One isoleucine of our target, a TetR-like C-terminal domain-containing protein from Bacillales, lay against a cluster of binder side chains, amid a broad, largely hydrophobic site built mostly of helices. The binder was a helical miniprotein of 89 residues. All structures and outcomes here came from computation, and real binding may differ.

The target: MRSIEEELIEKMMSTINISGEENILNELLKLILINKDLCKIIFNEKNSSHVLNTVLNSAHDITIAEIRRKLPNANETHLEYFFTYSTGGIIKVIRKWINDDMNIPTEEVVQILESMNVMSSQ

The starting binder: MKKKKKKEKEEKKAIKAAKILLLLYMVFESFFIKYVFKLEGGDDDPSFEEFFKDFREDWFENPFTKLLIRAFFKDFKELVKELKKEKKK

Predicted starting complex, target first:
């Protein structure tokens, strides 16, 4: 007999059928767009949801551990600062978009985030 | 009957929140991994898409992924409780 957690995990996995980095961000923004009321709570600046902080802490811990394993010569201090910069920027841009009543299409938000990422410069 | 319908509505909200937070995490990892590749000597940018695809496929079988999803699920239950508190205000 499967637990409720296992059923939810399977449902989440079966609906996330994304290849490529761009598709992931666009899918996120599309889900935010159709779940506006829920996302106003998740991304609420005044009441930083415990859930959003859990995502940030988990992403930090797991990502740093994976980088240490795959790239043992990486500069951890630079990685920590970039993690702080990139996650903070992504969250604030998404908050702004939600607070502006999603006044631009998701594809434009993708372009904005990618243009601000150091990966897109040069 | 009223109890069952309310529980199903709260579970649907938790599933939607879980999907949003999981995708947010995947966006964080994607940006972070791509940044590291550029800084640590990623001369071959076309290989990043193949790396990320393989990473994501291996990611769902990775025990850390299951721990992360369970943490999101626990926090989604708390999010549903917070939604109830917001409605009482």
């Amino acid at each position: 007999m499967r637990s409720i957690e296992e059923e939810l995990i399977e449902k989440m996995m079966s609906t996330i059928n994304i290849s490529g980095e761009e598709n992931i961000l666009n899918e996120l923004l599309k889900l935010i767009l159709i779940n506006k009321d829920l996302c106003k709570i998740i991304f609420n600046e005044k009441n930083s949801s415990h859930v959003l902080n859990t995502v940030l802490n988990s992403a930090h811990d797991i990502t740093i551990a994976e980088i240490r394993r795959k790239l043992p010569n990486a500069n951890e201090t630079h990685l920590e600062y970039f993690f702080t910069y990139s996650t903070g920027g992504i969250i604030k841009v998404i908050r702004k978009w939600i607070n502006d009543d999603m006044n631009i299409p998701t594809e434009e938000v993708v372009q904005i985030l990618e243009s601000m990422n150091v990966m897109s410069s040069q | 009957m009223k109890k069952k319908k309310k529980k199903e509505k709260e579970e649907k909200k938790a599933i939607k929140a879980a999907k949003i937070l999981l995708l947010l995490y995947m966006v964080f990892e994607s940006f972070f991994i791509k940044y590291v590749f550029k800084l640590e000597g990623g001369d071959d940018d076309p290989s990043f898409e193949e790396f990320f695809k393989d990473f994501r496929e291996d990611w769902f079988e990775n025990p850390f992924t299951k721990l992360l999803i369970r943490a999101f699920f626990k926090d989604f239950k708390e999010l549903v409780k917070e939604l109830k508190k917001e409605k009482k205000k």

That isoleucine was the target's Ile90, met by the binder's first helix. A script chose the mutations, always in the binder, and each trial built on the running best, initially the starting design. Only improvements were carried forward.

## Trial 1

Predicted binding after Ala17→Tyr + Phe48→Asp was worse than that of the running best. Ala17 had grazed the target's Leu38 and Ile42, and Phe48 had rested on its Glu21. The variant found no reliable pose, so crowding by tyrosine and repulsion of aspartate remained only possibilities.

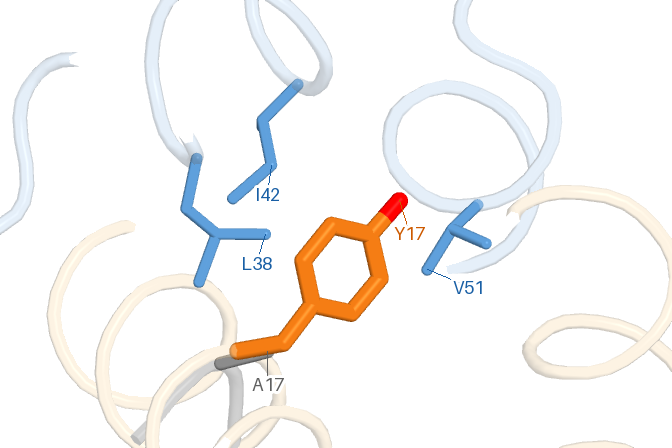
Ala17→Tyr near Leu38, Ile42 and Val51, with the old side chain gray, the new one orange and target residues blue. In every panel, a dashed line is a polar contact in that particular model; some don't hold up in repeat predictions, and the text doesn't count them.

## Trial 2

The binder was changed by Lys16→Gln + Leu22→Val, and predicted binding improved. Lys16 had only brushed the target's Asn35, whereas glutamine packed against it and made a hydrogen bond, a plausible benefit of pairing amides. Valine kept leucine's contact with the target's Met12. This became the running best.

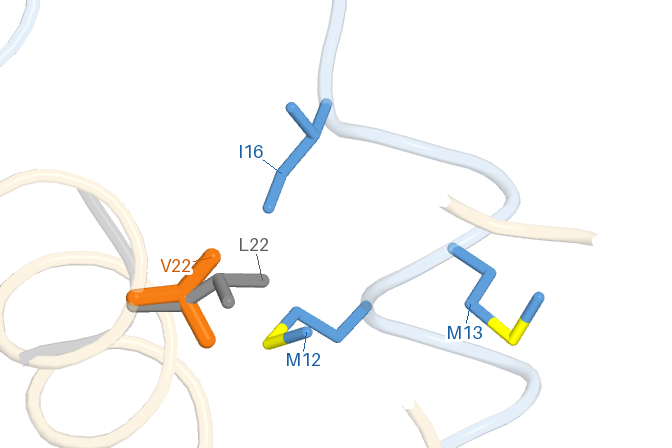
Leu22→Val beside the target's Met12, Met13 and Ile16.

## Trial 3

When Tyr35→Leu + Leu83→Tyr was introduced, binding was predicted to strengthen. Leucine kept the target's Phe82 but traded Val118 and Met119 for Tyr85, while position 83 stayed on its Ile41. The binder's Leu39 and Glu40 also reached Phe82, and Glu40 hydrogen-bonded to the target's His78, so the end of the first helix may have settled better. Both mutations were kept.

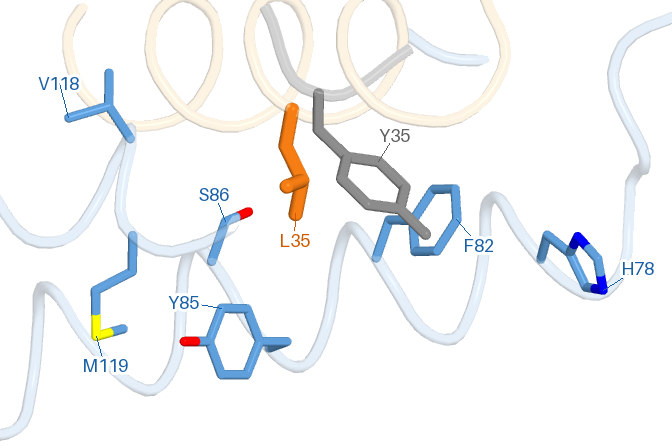
Tyr35→Leu among the target's Phe82, Tyr85, Val118 and Met119.

## Trial 4

Modelled binding after Asp54→Glu + Tyr83→Trp was on par with the running best. Either acid formed a salt bridge with the target's Lys70. Tryptophan kept the target's Ile41 and added Asp37, to no evident benefit.

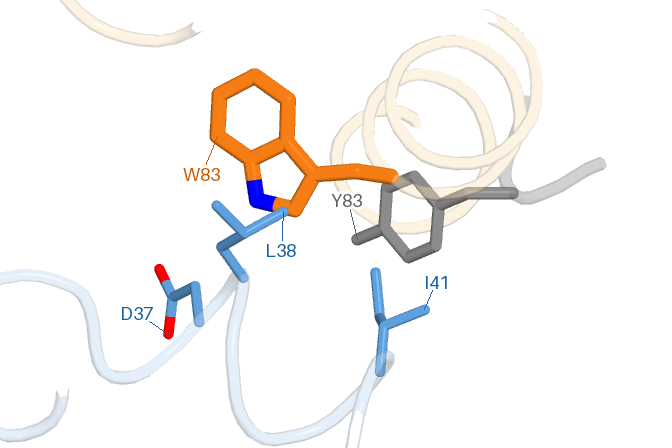
Tyr83→Trp near the target's Asp37, Leu38 and Ile41, with the old binder laid onto the new pose.

## Trial 5

Next came Leu24→Met + Phe28→Asp, and predicted binding fell sharply. Leu24 had touched the target's Leu28, Phe43 and Val55, while Phe28 had nestled among its Val55, Leu56, Ala59, Thr87, Ile90 and Ile91. No dependable pose emerged. Burying a charge in such oily surroundings is costly, making aspartate the likelier, though unproven, cause.

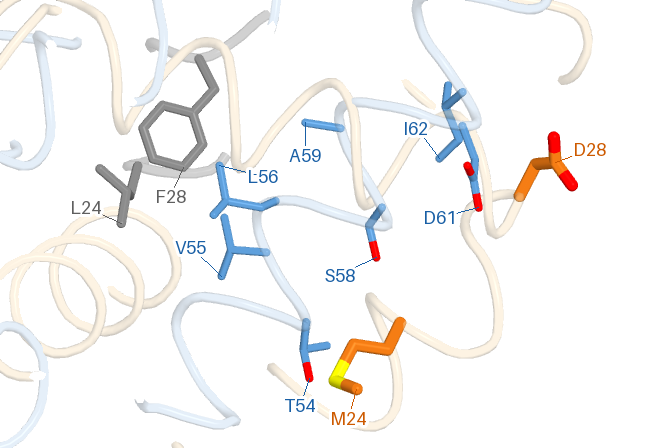
Leu24→Met + Phe28→Asp laid onto the earlier pose, near the target's Val55, Leu56 and Ala59.

## Trial 6

With Leu23→Val + Leu24→Phe + Glu82→Phe, binding was expected to weaken. Val23 added the target's Ile16 and Leu31, Phe24 reached its Leu52, Leu56, Ile91 and Ile94, and the binder's new Phe82 met its Asn47. But the binder's Val27 lost Ile90 and Phe28 lost Val55. Perhaps the larger ring at 24 displaced its neighbours.

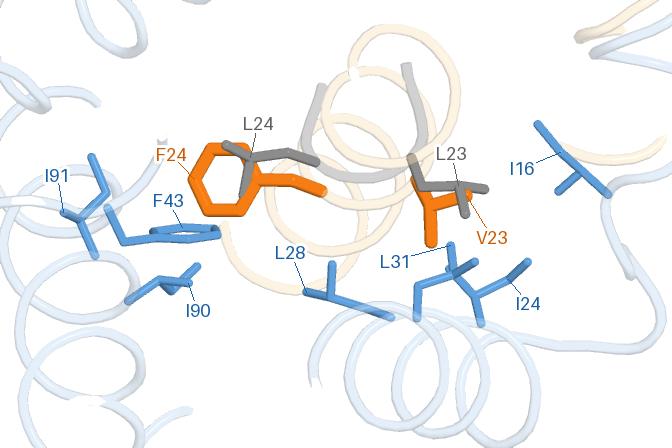
Leu24→Phe + Leu23→Val near the target's Leu28, Leu31, Phe43 and Ile91.

## Trial 7

Predicted binding after Ile20→Lys + Glu29→Tyr was far worse than that of the running best. Ile20 had sat against the target's Leu31, Asn35 and Cys39, while Glu29 had merely skirted its Ala59, Ile62 and Thr63. The variant could not be placed with confidence, possibly because lysine brought charge into a mostly nonpolar spot.

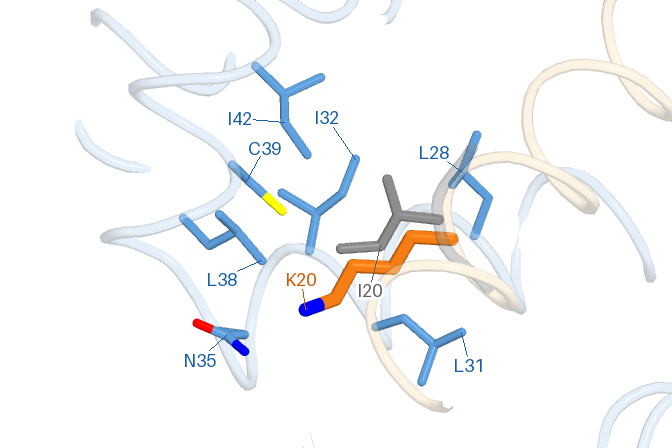
Ile20→Lys by the target's Leu31, Asn35 and Cys39.

## Trial 8

The binder received Ala18→Pro + Glu29→Leu + Ile69→Lys, and computed binding declined. Proline grazed the target's Met12, where alanine had made no lasting contact. Leu29 settled on its Thr63, and Lys69 kept isoleucine's partner, Ile9. The binder's Leu24 and Phe28 both lost the target's Val55, perhaps because proline distorted their helix.

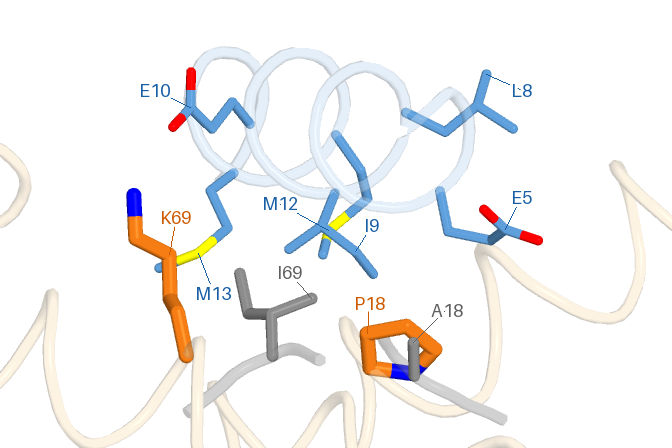
Ile69→Lys + Ala18→Pro near the target's Leu8, Ile9 and Met12.

## Trial 9

When Asp58→Glu + Phe72→Trp + Leu79→Thr was introduced, binding was predicted to improve. Tryptophan kept phenylalanine's packing on the target's Thr54 and Val55 and added a hydrogen bond to Ser58, something a phenyl ring cannot donate. That may have helped, as may new bonds from the binder's Lys19 to the target's Thr15 and Glu27. Glu58 remained near the target's like-charged Glu66, and Thr79 gave up leucine's packing on its Ile41, Ile42 and Val51. All three went forward.

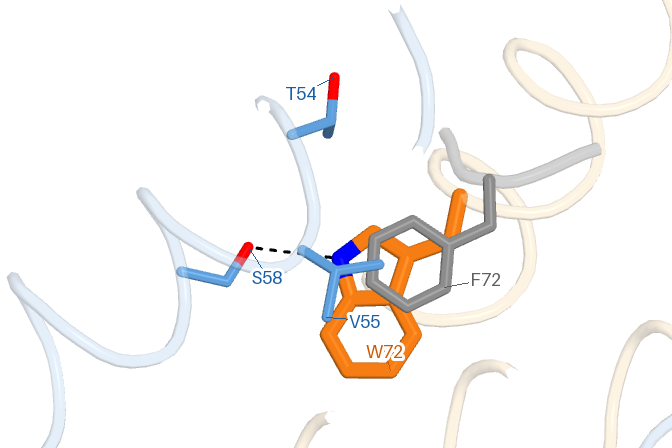
Phe72→Trp against the target's Thr54, Val55 and Ser58.

## Trial 10

Modelled binding after Ile20→Trp + Phe31→Ser was poorer than that of the running best. Tryptophan spread onto the target's Leu28, Ile32, Ile42 and Phe43, but the binder's Leu21 lost Val51 and Val55. Phe31 had covered the target's Leu25, Ile90, Leu113 and Asn117, whereas serine scarcely reached Ser86 and Ile90. Crowding or the emptied patch could each have been responsible.

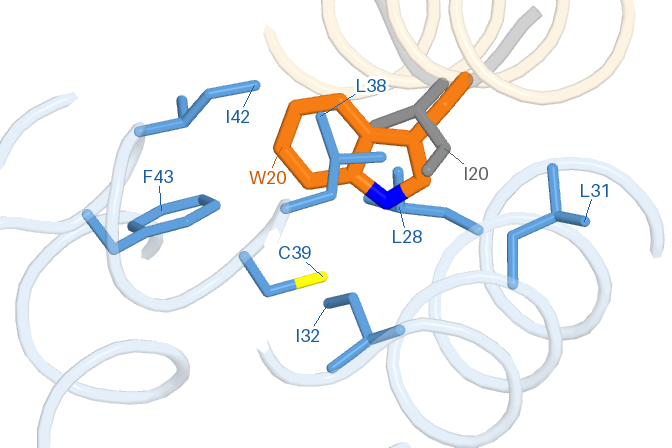
Ile20→Trp among the target's Leu28, Leu31, Cys39 and Phe43.

## Trial 11

The binder was altered by Ile69→Leu + Thr79→Gln, and predicted binding suffered. Leucine kept the target's Ile9, Met12 and Met13. Glutamine turned threonine's faint contacts into hydrogen bonds with the target backbone around Ile41, His50 and Val51. Meanwhile the binder's Lys19 lost its bonds to Thr15 and Glu27, which may have outweighed that gain.

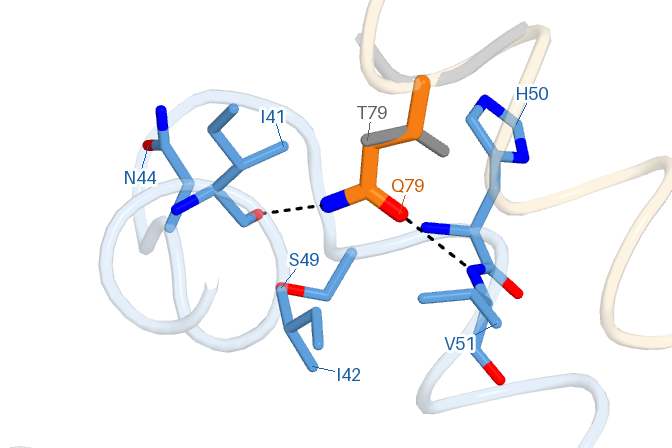
Thr79→Gln near the target's Ile41, Ser49, His50 and Val51.

## Trial 12

With Val27→Thr + Phe55→Ile, binding was expected to stay about the same. Threonine held the target's Ile90 but released Ile24, Leu25 and Leu28, and isoleucine kept its Glu66 but not Ile62 or Thr63. A new hydrogen bond from the binder's Ser30 to the target's Glu21 perhaps compensated.

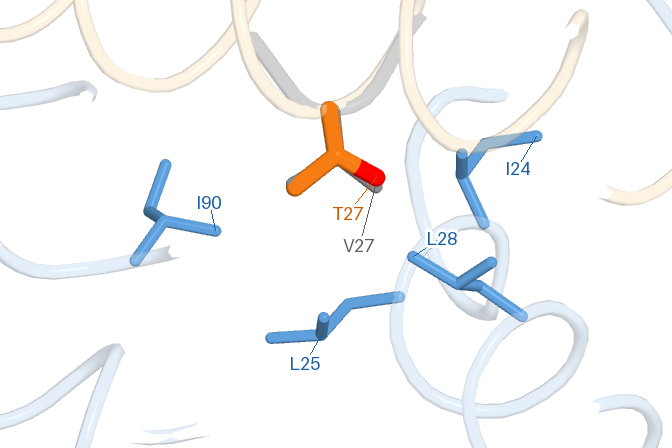
Val27→Thr beside the target's Ile24, Leu25, Leu28 and Ile90.

## Trial 13

Predicted binding after Leu35→Met + Phe52→Tyr matched that of the running best. Methionine, another flexible hydrophobe, kept the target's Phe82 and added Tyr85 and Ser86. Position 52 stayed marginal, brushing the target's Ile24 instead of Glu21.

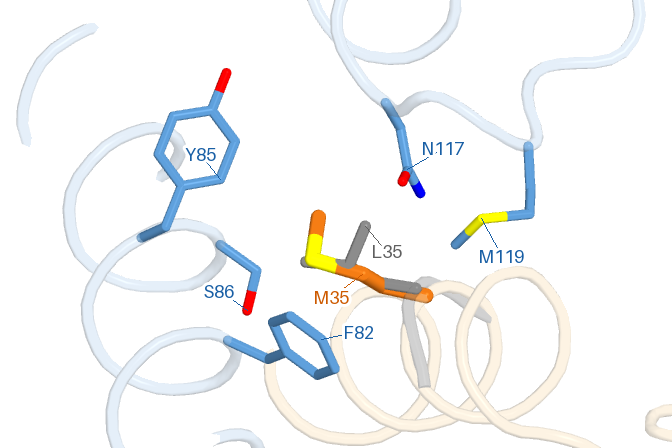
Leu35→Met against the target's Phe82, Tyr85 and Ser86.

## Trial 14

Then came Tyr25→Trp + Phe31→His, and computed binding weakened. Tryptophan retained the target's Ala59 and Ile62 and added Val55. Histidine kept Ile90 alone of phenylalanine's partners. Together with the earlier serine, this suggested that the patch preferred a large nonpolar ring, though neither mutation was tested alone.

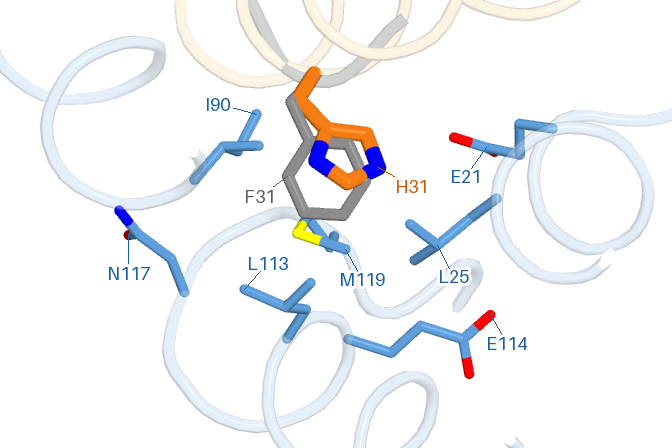
Phe31→His near the target's Leu25, Ile90, Leu113 and Asn117.

## Trial 15

When Lys19→Arg + Tyr25→Leu was introduced, binding was predicted to drop. Arginine still lay on the target's Met12 and Leu31 but lacked lysine's hydrogen bond to Thr15 and salt bridge to Glu27, so charge alone seemed insufficient. Leucine kept the target's Ala59 and exchanged Ile62 for Val55 and Ser58.

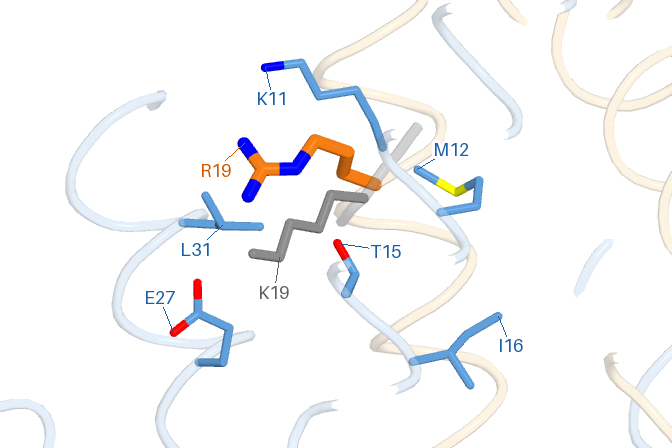
Lys19→Arg by the target's Met12, Thr15, Glu27 and Leu31.

## Trial 16

Modelled binding after Phe60→Asn + Glu86→Phe was much weaker than that of the running best. Phe60 had covered the target's Met13, Ile16 and Ile18, where the small, polar asparagine held nothing steadily. Phe86 leaned on the target's Lys46, where glutamate had grazed Asn47. Uncovering the hydrophobic patch probably mattered more.

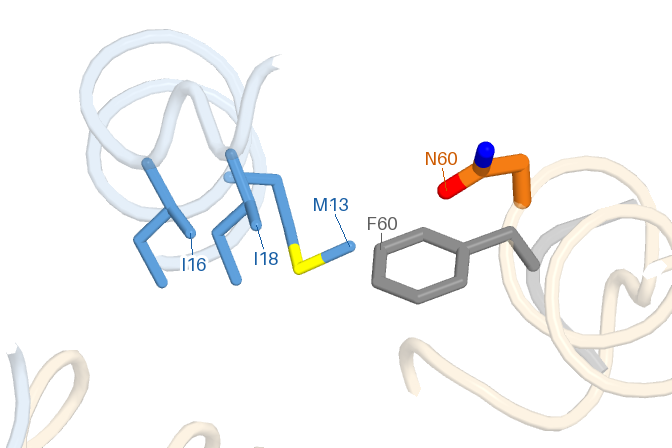
Phe60→Asn facing the target's Met13, Ile16 and Ile18.

## Trial 17

The binder took on Lys19→Phe + Thr79→Asn, and predicted binding deteriorated greatly. Phenylalanine added packing on the target's Leu8 and Lys11 but could not bond to Thr15 or Glu27, and the binder's Ile15 lost Leu8 and Met12. Asparagine, more engaged than threonine, hydrogen-bonded to the target's Asn47. Again, new bonds at 79 apparently failed to repay losses at 19.

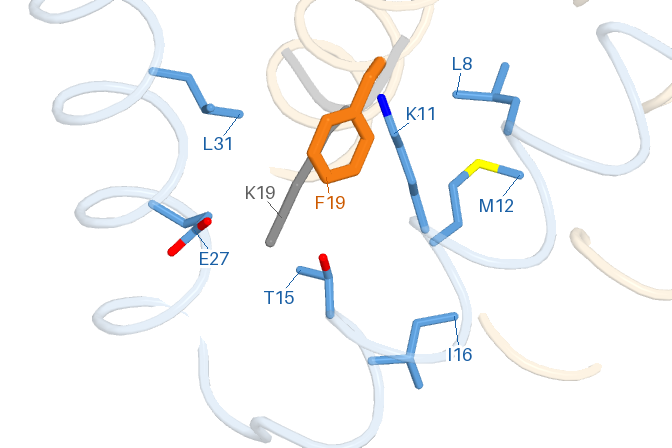
Lys19→Phe among the target's Leu8, Lys11, Met12, Thr15 and Glu27.

## Trial 18

With Val27→Gln + Phe32→Tyr, binding was expected to worsen. Glutamine hydrogen-bonded to the backbone of the target's Leu25 but left Leu28 and Ile90. Tyrosine gained the target's His60 and lost Ile67 and Phe82, while the binder's Phe31 slipped off Leu25 and Leu113. Since threonine had been tolerated at 27, glutamine's length or tyrosine's hydroxyl may have disturbed the packing.

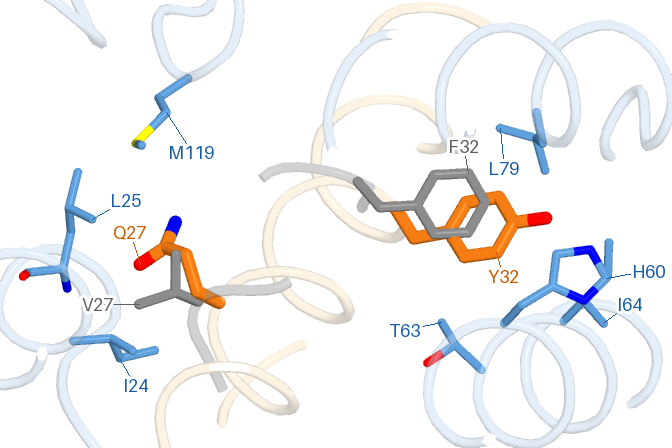
Phe32→Tyr + Val27→Gln near the target's Leu25, His60, Thr63 and Ile64.

## Trial 19

Predicted binding after Ala17→Lys + Phe51→Leu fell short of the running best. Lysine packed on the target's Leu38, which alanine had only grazed. Leucine kept none of Phe51's contacts with the target's Glu66, Ile67, Lys70 and Leu71, and the binder's loop also let go of Leu71. The ring may have anchored that corner.

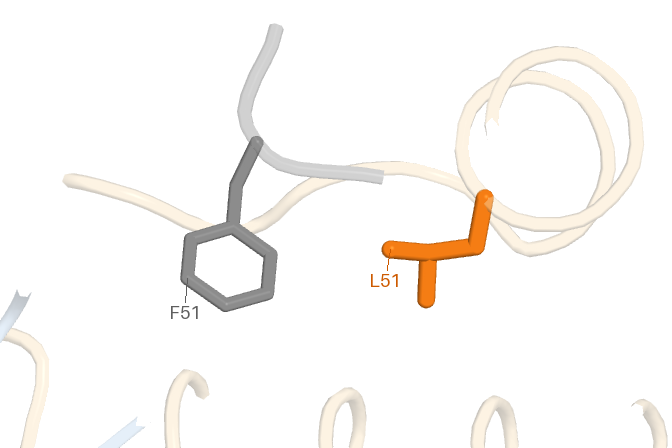
Phe51→Leu, with the old binder laid onto the new pose and no target residue close enough to draw.

## What the predictions favored

The overall best came from trial 9 and carried Lys16→Gln + Leu22→Val + Tyr35→Leu + Asp58→Glu + Phe72→Trp + Leu79→Thr + Tyr83 in place of leucine. Its predicted binding was far better than the starting design's, with a confidently modelled interface.

The final binder: MKKKKKKEKEEKKAIQAAKILVLLYMVFESFFIKLVFKLEGGDDDPSFEEFFKDFREEWFENPFTKLLIRAWFKDFKETVKEYKKEKKK

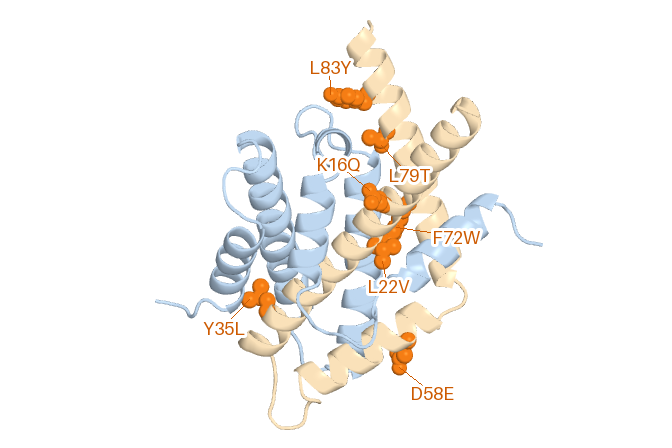
The final complex, with the target pale blue, the binder pale orange and the changed side chains as orange spheres.

Mutations always came in groups, so each preference was an inference. The predictions favored a hydrophobic first helix, with aliphatic Ile20 and Leu24 near the target's Leu31 and Leu28, and phenylalanines at 28, 31 and 32 covering the surface from its Ile90 to Phe82. The binder's Phe51 and Phe60 appeared to anchor the flanks, on the target's Leu71 and Met13 respectively.

They also favored well-placed polar partners: Gln16 for the target's Asn35, Lys19 for its Thr15 and Glu27, and Trp72 for its Ser58. Position 35 accepted leucine or methionine, 27 valine or threonine, and 83 tyrosine or tryptophan. The things to avoid, in these predictions, were charge at 20 or 28, extra bulk at 20 or 24, smaller or more polar replacements for the anchoring rings, and new contacts bought at the expense of established ones.